The target is a thioredoxin family protein from Campylobacter hepaticus.

Target sequence: MVKVLGLGCISCKTLYVKLQKLIEELNLDVKLIYITDLKLIASYNITTMPILIINEKVICYGRIPNDEKLKEFVLNNIKK

Starting antibody Fv, numbered sequentially along each chain: VH: EVQLVQSGAEVKKPGESLRISCKGSGYGFTSRYITWVRQMPGKGLEWMGRINPYYSKTNYSPSFQGHVTISADKSISTAYLQWSSLKASDTAMYYCARYDLRNDSLFAYWGQGTLVTVSS VL: DIQMTQSPSSLSASVGDRVTITCRASQSIIFNLNWYQQKPGKAPKLLIYAASILVSGVPSRFSGSGSGTDFTLTISSLQPEDFATYYCQQSYSLRSITFGQGTKVEIK

The predicted pose of the binder on its target:
Amino acid sequence: MVKVLGLGCISCKTLYVKLQKLIEELNLDVKLIYITDLKLIASYNITTMPILIINEKVICYGRIPNDEKLKEFVLNNIKK
Amino acid sequence: EVQLVQSGAEVKKPGESLRISCKGSGYGFTSRYITWVRQMPGKGLEWMGRINPYYSKTNYSPSFQGHVTISADKSISTAYLQWSSLKASDTAMYYCARYDLRNDSLFAYWGQGTLVTVSS
Amino acid sequence: DIQMTQSPSSLSASVGDRVTITCRASQSIIFNLNWYQQKPGKAPKLLIYAASILVSGVPSRFSGSGSGTDFTLTISSLQPEDFATYYCQQSYSLRSITFGQGTKVEIK
């Protein structure tokens, strides 16, 4: 499960779109979710969005990784 | 810079076969999906399908499944759209397109289009 | 397939007018909506992606809004070069893309 937490900022939407394309381009069978629930977002105690979570682990936050780093993050963390 | 150059206009008769091409240049051709879009004269845009040249994975619109074949040759950075037996209703402009998302910006690259005319 | 319905099919407006085009999806697509401009004889040009993000180089008079199922493209002050057909397109399912039927904008 890949989750992007954000409140509709450009960086948040851009990260989601990057992940959507990456999942398809890597032929991965994973679910991508965009989360805007303020209470849930606050529970992570991270003040800078977007927040990238893969399989319940916070991977990065506050900015969008470059394409190569994002690919590395996804491939290394989608395994259970 | 990414560029998509399509093959030239075609005039064909019903029942003939045809393959048109979309040659990419620039970075990452084989890692990106190439999309085909039909536009019939005076009509709107219709998504036909897409191919990932690296995995040879295709997806077709239900309206085009079984009617066309989308393929690619990654060694020459080229995607193809082909018909085994053209119909008059295949008369249209055909575009290929590719989308790259770099930094914080989406870039859309479209070929110049290939006009296919099918008439007796 | 996710159906995209644009309204109106065509409109006529004067230079300086505020023009609004709407697009409705048959199911929620969150913000996965693109807007394109197409001039006669040319390939479509991407104006807006993710419902509201303006592509670099597109004039600031263009804006997009909406989420869920209802989306709007607005031209705040119509210019002569804005004569074109506009399409919305959902990108929620990259495996089954759909376009709206188009809105032709004519300058009076």

All structures and outcomes here are computed predictions, with no assay behind them.

The first design makes two light-chain mutations in CDR-L2, S52Y and I53S. Ser52 hydrogen-bonds to target Lys13, and Ile53 packs against target Ile10 and Lys13. Relative to the reference, which is the best design so far and here the starting one, predicted binding deteriorates sharply. The variant cannot be placed on the target with confidence. A bulky ring may crowd the lysine while serine gives up hydrophobic contact, but the two effects cannot be separated. Both mutations are dropped.

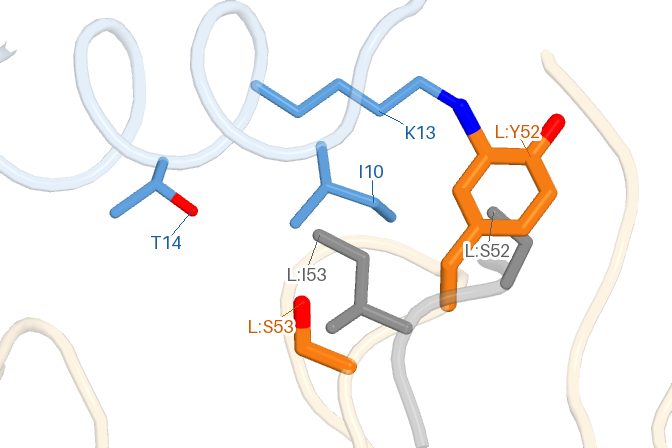
Light-chain S52Y and I53S beside target Ile10, Lys13 and Thr14, with old side chains gray, new ones orange and target residues blue. In every panel, a dashed line is a polar contact in that particular model; the text goes by what most predictions agree on, which may be fewer bonds.

Next is light-chain A50P, in the same loop. Ala50 rests against target Lys13 and hydrogen-bonds to it through the backbone. This binder is predicted to hold the target far more loosely than the reference does, and no reliable pose emerges. Proline restricts the backbone and adds a ring, which probably distorts a loop lying close against the target. Alanine stays.

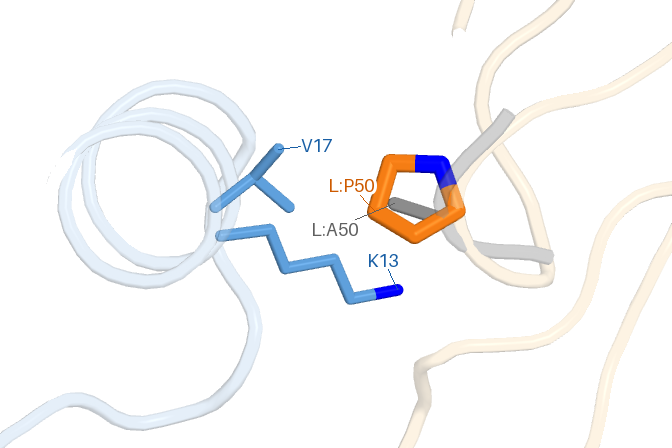
Light-chain A50P with target Lys13 and Val17.

Heavy-chain D104K is paired with light-chain R95K. Asp104 only grazes target Thr14 and Ile64, whereas Arg95 packs against target Glu24 and forms a salt bridge with it. In comparison to the reference, this binder shows essentially no change in predicted affinity. Lys104 finds no lasting partner, and Lys95 just brushes Glu24. Heavy-chain Arg50 also pairs with that glutamate, which may cushion the loss. Neither mutation is kept.

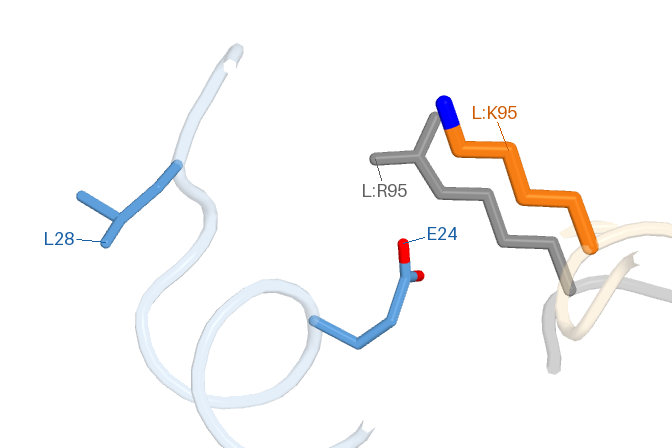
Light-chain R95K with target Glu24 and Leu28.

Heavy-chain N103G removes a CDR-H3 side chain that has no consistent contact with the target. The variant's computed affinity, set against the reference, comes out about even. The backbone of Gly103 now hydrogen-bonds to target Lys18, while heavy-chain Tyr33 stops packing against target Glu25. The gain and loss may offset each other, and the starting design remains the reference.

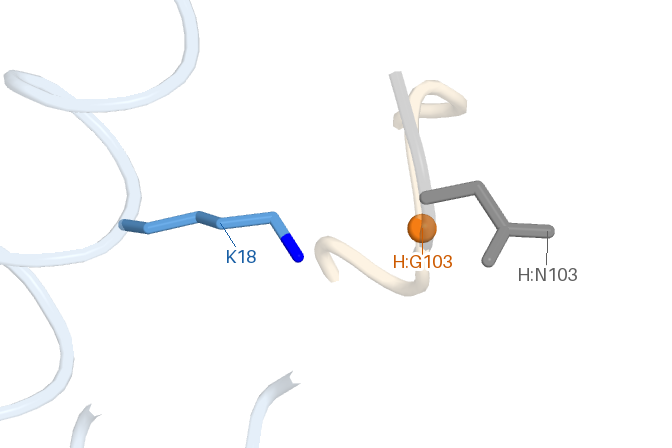
Heavy-chain N103G with target Lys18.

The following design combines N103G with Y54R, both on the heavy chain. Like Asn103, Tyr54 in CDR-H2 has no regular partner on the target. The prediction is improved binding relative to the reference. Gly103 again bonds to target Lys18, Arg54 lightly touches target Leu26, and light-chain Ile30 gains packing against target Tyr34. Since N103G alone was neutral, Y54R appears to make the difference, although it may need the glycine alongside it. Its slight contact does little to explain the gain. This design becomes the reference, carrying both mutations.

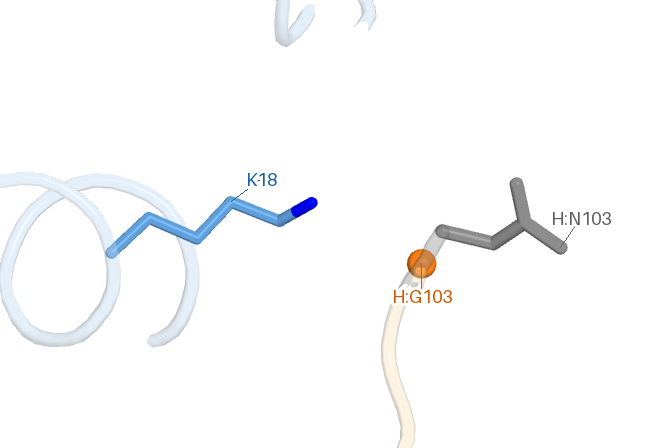
Heavy-chain N103G, here made together with Y54R, beside target Lys18.

Heavy-chain Y33I replaces a CDR-H1 tyrosine that packs against target Glu24 and Glu25 and hydrogen-bonds to the Glu24 backbone. Predicted binding improves over the reference. Yet Ile33 only skims the two glutamates, and the other changes lie in heavy-chain CDR-H2. Tyr55 gains a hydrogen bond to the backbone of target Leu26, Lys57 loses its bond to target Asn27, and Arg54 comes near the like charge of target Lys71. A compact hydrophobic side chain may let the neighboring loop settle better, so a residue's own contacts can be a poor guide to its value. Y33I joins the reference.

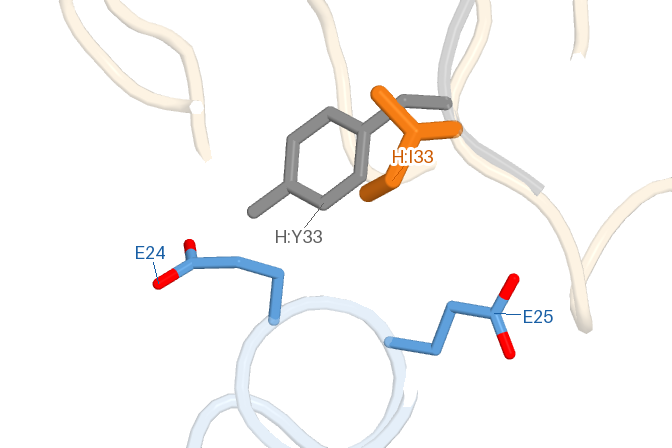
Heavy-chain Y33I with target Glu24 and Glu25.

In light-chain F31L, the residue replaced is a CDR-L1 phenylalanine that packs against target Lys13, Tyr16 and Tyr34. The resulting binder is expected to bind much more loosely than the reference, and its position on the target is uncertain. Leucine is hydrophobic too, but it probably cannot match the broad, flat face that a ring offers to the tyrosines and the lysine's hydrocarbon stem. Phenylalanine is retained.

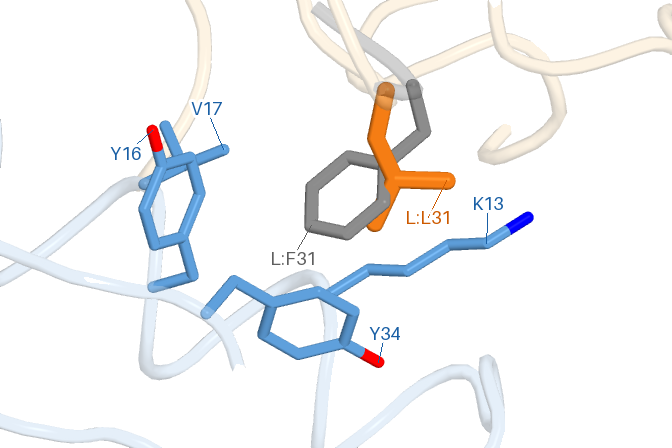
Light-chain F31L with target Lys13, Tyr16, Val17 and Tyr34.

Heavy-chain Y55F takes the hydroxyl off a tyrosine that lies against target Leu26 and Asn27 and hydrogen-bonds to the Leu26 backbone. Compared with the reference, the binder shows no real change in modelled affinity. Phe55 keeps the packing and loses the hydrogen bond, which suggests that the ring matters more here than the hydroxyl. The reference keeps Tyr55.

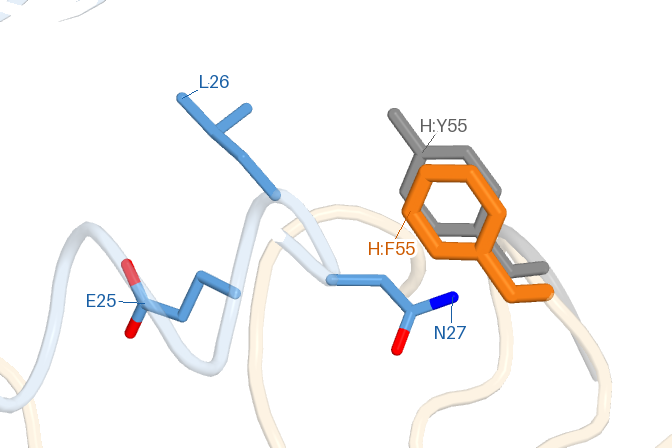
Heavy-chain Y55F with target Glu25, Leu26 and Asn27.

Light-chain N32G and I53T come together. Asn32 makes glancing contact with target Tyr16 and Gln20, and Ile53 packs against target Ile10 and Lys13. The variant's predicted affinity comes out far behind the reference. The pose shifts, and neither new residue stays in touch with the target. Heavy-chain Ile33 and light-chain Tyr92 pick up some packing, but heavy-chain Asn52 loses its bond to the backbone of target Glu25, and heavy-chain Leu101 leaves target Val17. Both designs that put a small polar residue at light-chain position 53 have fared badly, hinting that its hydrophobic bulk matters, though each carried another mutation. The pair is discarded.

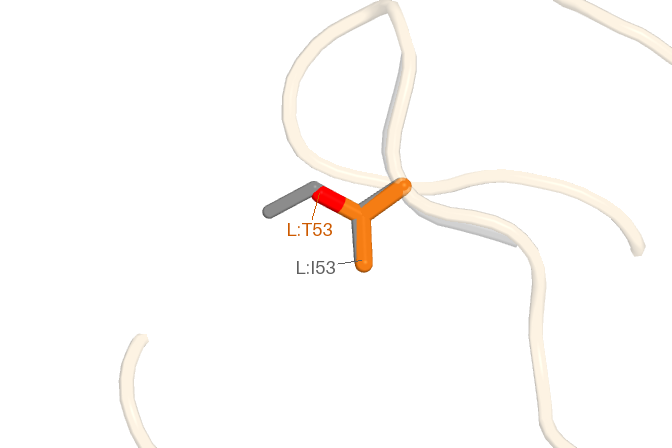
Light-chain I53T, with the old binder laid onto the new pose and no target residue near enough to draw.

Heavy-chain R32D reverses the charge of a CDR-H1 arginine that forms a salt bridge with target Glu25. Binding is predicted to be greatly weakened relative to the reference. Asp32 makes no stable contact, and heavy-chain Asn52 loses its bond to the Glu25 backbone. CDR-H3 rearranges as well, with Leu101 trading target Val17 and Lys18 for Glu25, and the backbones of Asp100 and Gly103 bonding to target Lys21. A likely cause is repulsion between the new carboxylate and the target's acidic Glu24 and Glu25. Arginine stays.

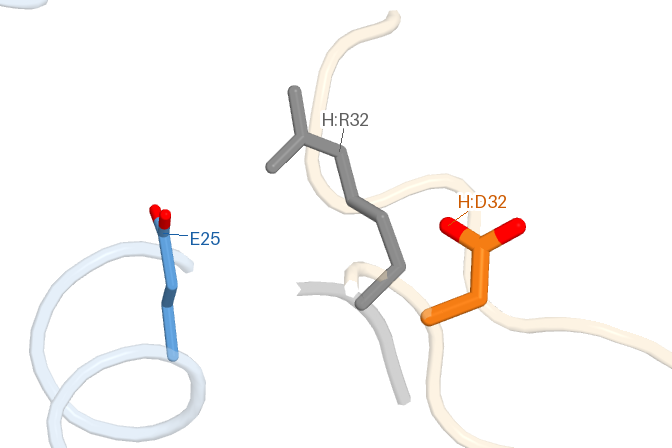
Heavy-chain R32D with target Glu25.

Light-chain R95K now appears by itself, again replacing the CDR-L3 arginine that packs and pairs with target Glu24. Relative to the reference, predicted binding is about the same. In this background Lys95 preserves both the packing and the salt bridge, so either positive side chain seems to serve. The mutation is not adopted.

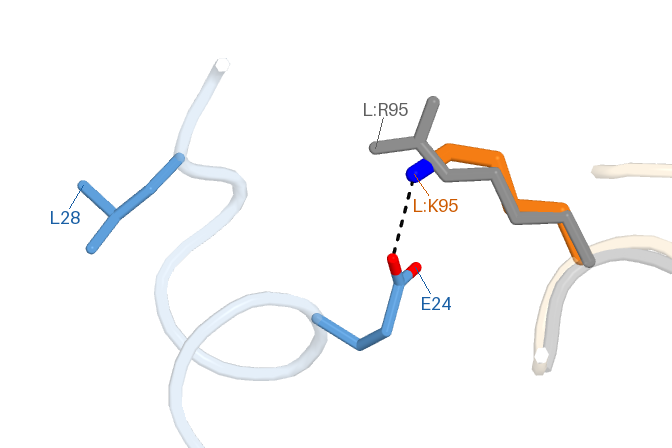
Light-chain R95K, made alone, with target Glu24 and Leu28.

Light-chain A50D and L94R introduce charges in separate loops. Ala50 packs against target Lys13 and bonds to it through the backbone, while Leu94 lies against target Gln20, Lys21 and Glu24. This binder is computed to hold the target far more loosely than the reference, with no trustworthy pose. Charges that look complementary to Lys13 and Glu24 are evidently not enough. Aspartate may fit poorly where alanine sits close, as suspected for proline, and arginine may be repelled by Lys21. Either could be responsible, and both are dropped.

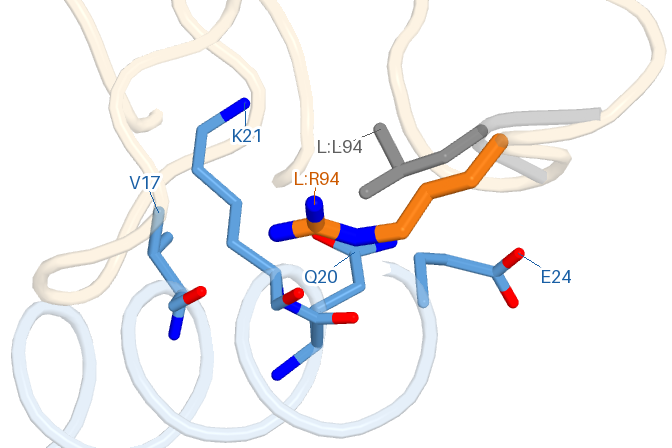
Light-chain L94R laid onto the earlier design's pose, with target Val17, Gln20, Lys21 and Glu24.

Heavy-chain N52T alters a CDR-H2 asparagine that hydrogen-bonds to the backbone of target Glu24 and Glu25. In comparison to the reference, the binder shows little change in expected affinity. Thr52 packs against Glu25 instead, heavy-chain Tyr55 loses its bond to target Leu26, and heavy-chain Arg32 loses its salt bridge with Glu25. These polar links thus look dispensable, and the harm from R32D probably owed more to the added negative charge than to the missing bridge. Asn52 remains.

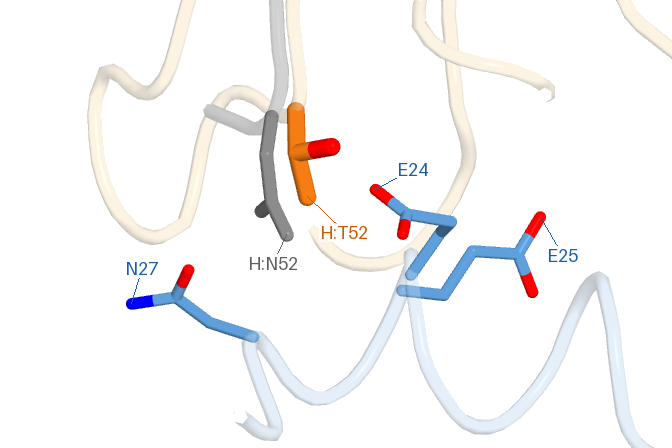
Heavy-chain N52T with target Glu24, Glu25 and Asn27.

Heavy-chain L101F enlarges a CDR-H3 residue that packs against target Val17, Lys18 and Lys21. The variant's predicted affinity comes out ahead of the reference. Phe101 touches the same residues, and its ring plausibly covers the valine and the lysines' hydrocarbon stems more fully. Heavy-chain Asp104 also gains a salt bridge with Lys18. Against this, heavy-chain Arg32 comes near the positive Lys21, light-chain Leu94 loses contact with that lysine, and light-chain Ala50 loses its hydrogen bond to target Lys13. L101F is carried into the reference.

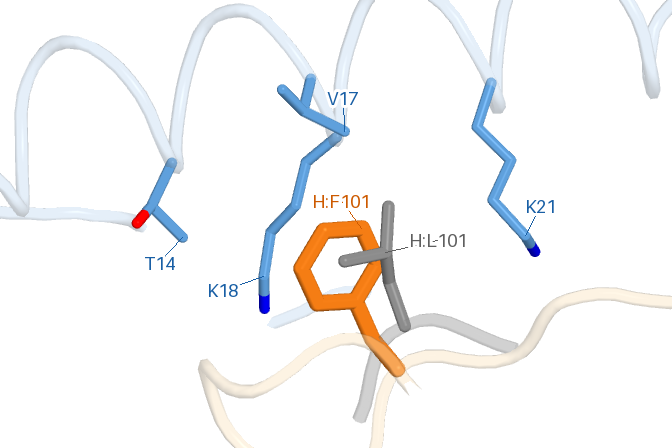
Heavy-chain L101F with target Thr14, Val17, Lys18 and Lys21.

Heavy-chain I33Q is joined by light-chain S93G. Ile33 has only light contact with target Glu24 and Glu25, as does Ser93 with target Gln20. The predicted result is weaker binding than the reference. Gln33 packs against Glu24, and Gly93 loses touch with the target. Hydrogen bonds form from heavy-chain Lys57 to target Asn27 and from light-chain Asn32 to Gln20, but heavy-chain Arg50 loses its salt bridge with Glu24, and heavy-chain Tyr99 its backbone bond to target Lys21. Glutamine may intrude on Glu24, or glycine may loosen CDR-L3. Neither is kept.

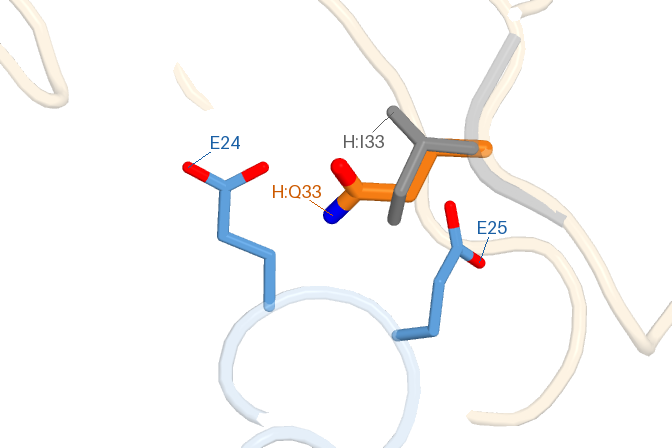
Heavy-chain I33Q with target Glu24 and Glu25.

Heavy-chain D100F is combined with light-chain Y49R, a framework mutation. Asp100 just reaches target Lys21, and Tyr49 grazes target Thr14 and Val17. Relative to the reference, predicted binding deteriorates. Phe100 still hardly meets Lys21, while Arg49 hydrogen-bonds to Thr14. Heavy-chain Phe101 adds packing against Thr14, and light-chain Ala50 and Leu94 regain their lost contacts, so the contacts do not account for the decline. One possibility is that removing a negative charge and adding a positive one suits this lysine-rich stretch poorly. The reference stands.

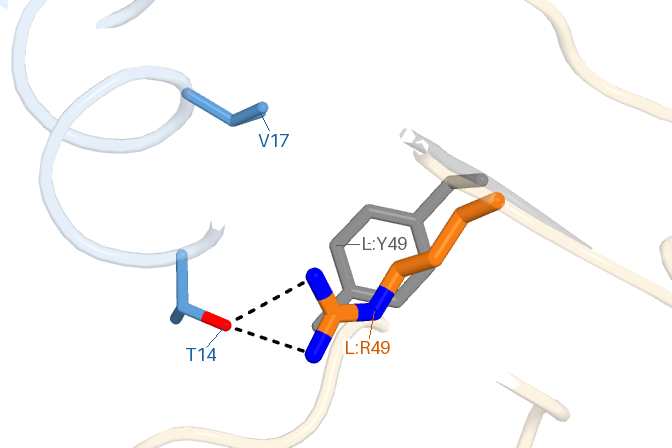
Light-chain Y49R with target Thr14 and Val17.

The best design overall carries heavy-chain Y33I, Y54R, L101F and N103G, with the light chain unchanged. It has a confidently modelled interface and is predicted to bind far better than the starting design.

Final sequence: VH: EVQLVQSGAEVKKPGESLRISCKGSGYGFTSRIITWVRQMPGKGLEWMGRINPRYSKTNYSPSFQGHVTISADKSISTAYLQWSSLKASDTAMYYCARYDFRGDSLFAYWGQGTLVTVSS VL: DIQMTQSPSSLSASVGDRVTITCRASQSIIFNLNWYQQKPGKAPKLLIYAASILVSGVPSRFSGSGSGTDFTLTISSLQPEDFATYYCQQSYSLRSITFGQGTKVEIK

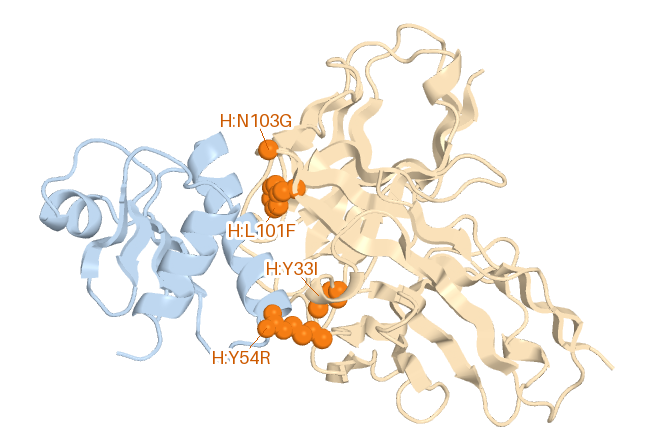
The whole final complex, with the target pale blue, the binder pale orange and side chains that differ from the start shown as orange spheres.

The predictions favor a binder that covers the target helix from Ile10 to Glu25 with well-fitted hydrophobic side chains. Around target Lys13, Tyr16 and Tyr34, they favor an aromatic ring at light-chain position 31 and a small alanine at 50. Light-chain Ser52, Ile53 and Leu94 also seem worth preserving, although they were changed only in pairs. Over target Val17, Lys18 and Lys21, phenylalanine is preferred to leucine at heavy-chain position 101, with the Gly103 backbone and Asp104 engaging Lys18.

At target Glu24 and Glu25, the predictions favor positive neighbors, namely heavy-chain Arg32 and Arg50 and either arginine or lysine at light-chain position 95, along with a compact isoleucine at heavy-chain position 33. Either tyrosine or phenylalanine at heavy-chain position 55 suits target Leu26 and Asn27, and Arg54 helps alongside Gly103 for reasons that remain unclear.

The predictions argue against an acidic residue facing Glu25, proline at light-chain position 50 and loss of the ring at light-chain position 31. More tentatively, they discourage replacing the light chain's hydrophobic contacts with polar or charged residues. Individual hydrogen bonds often come and go at little predicted cost, so they are a poor reason to give up close packing.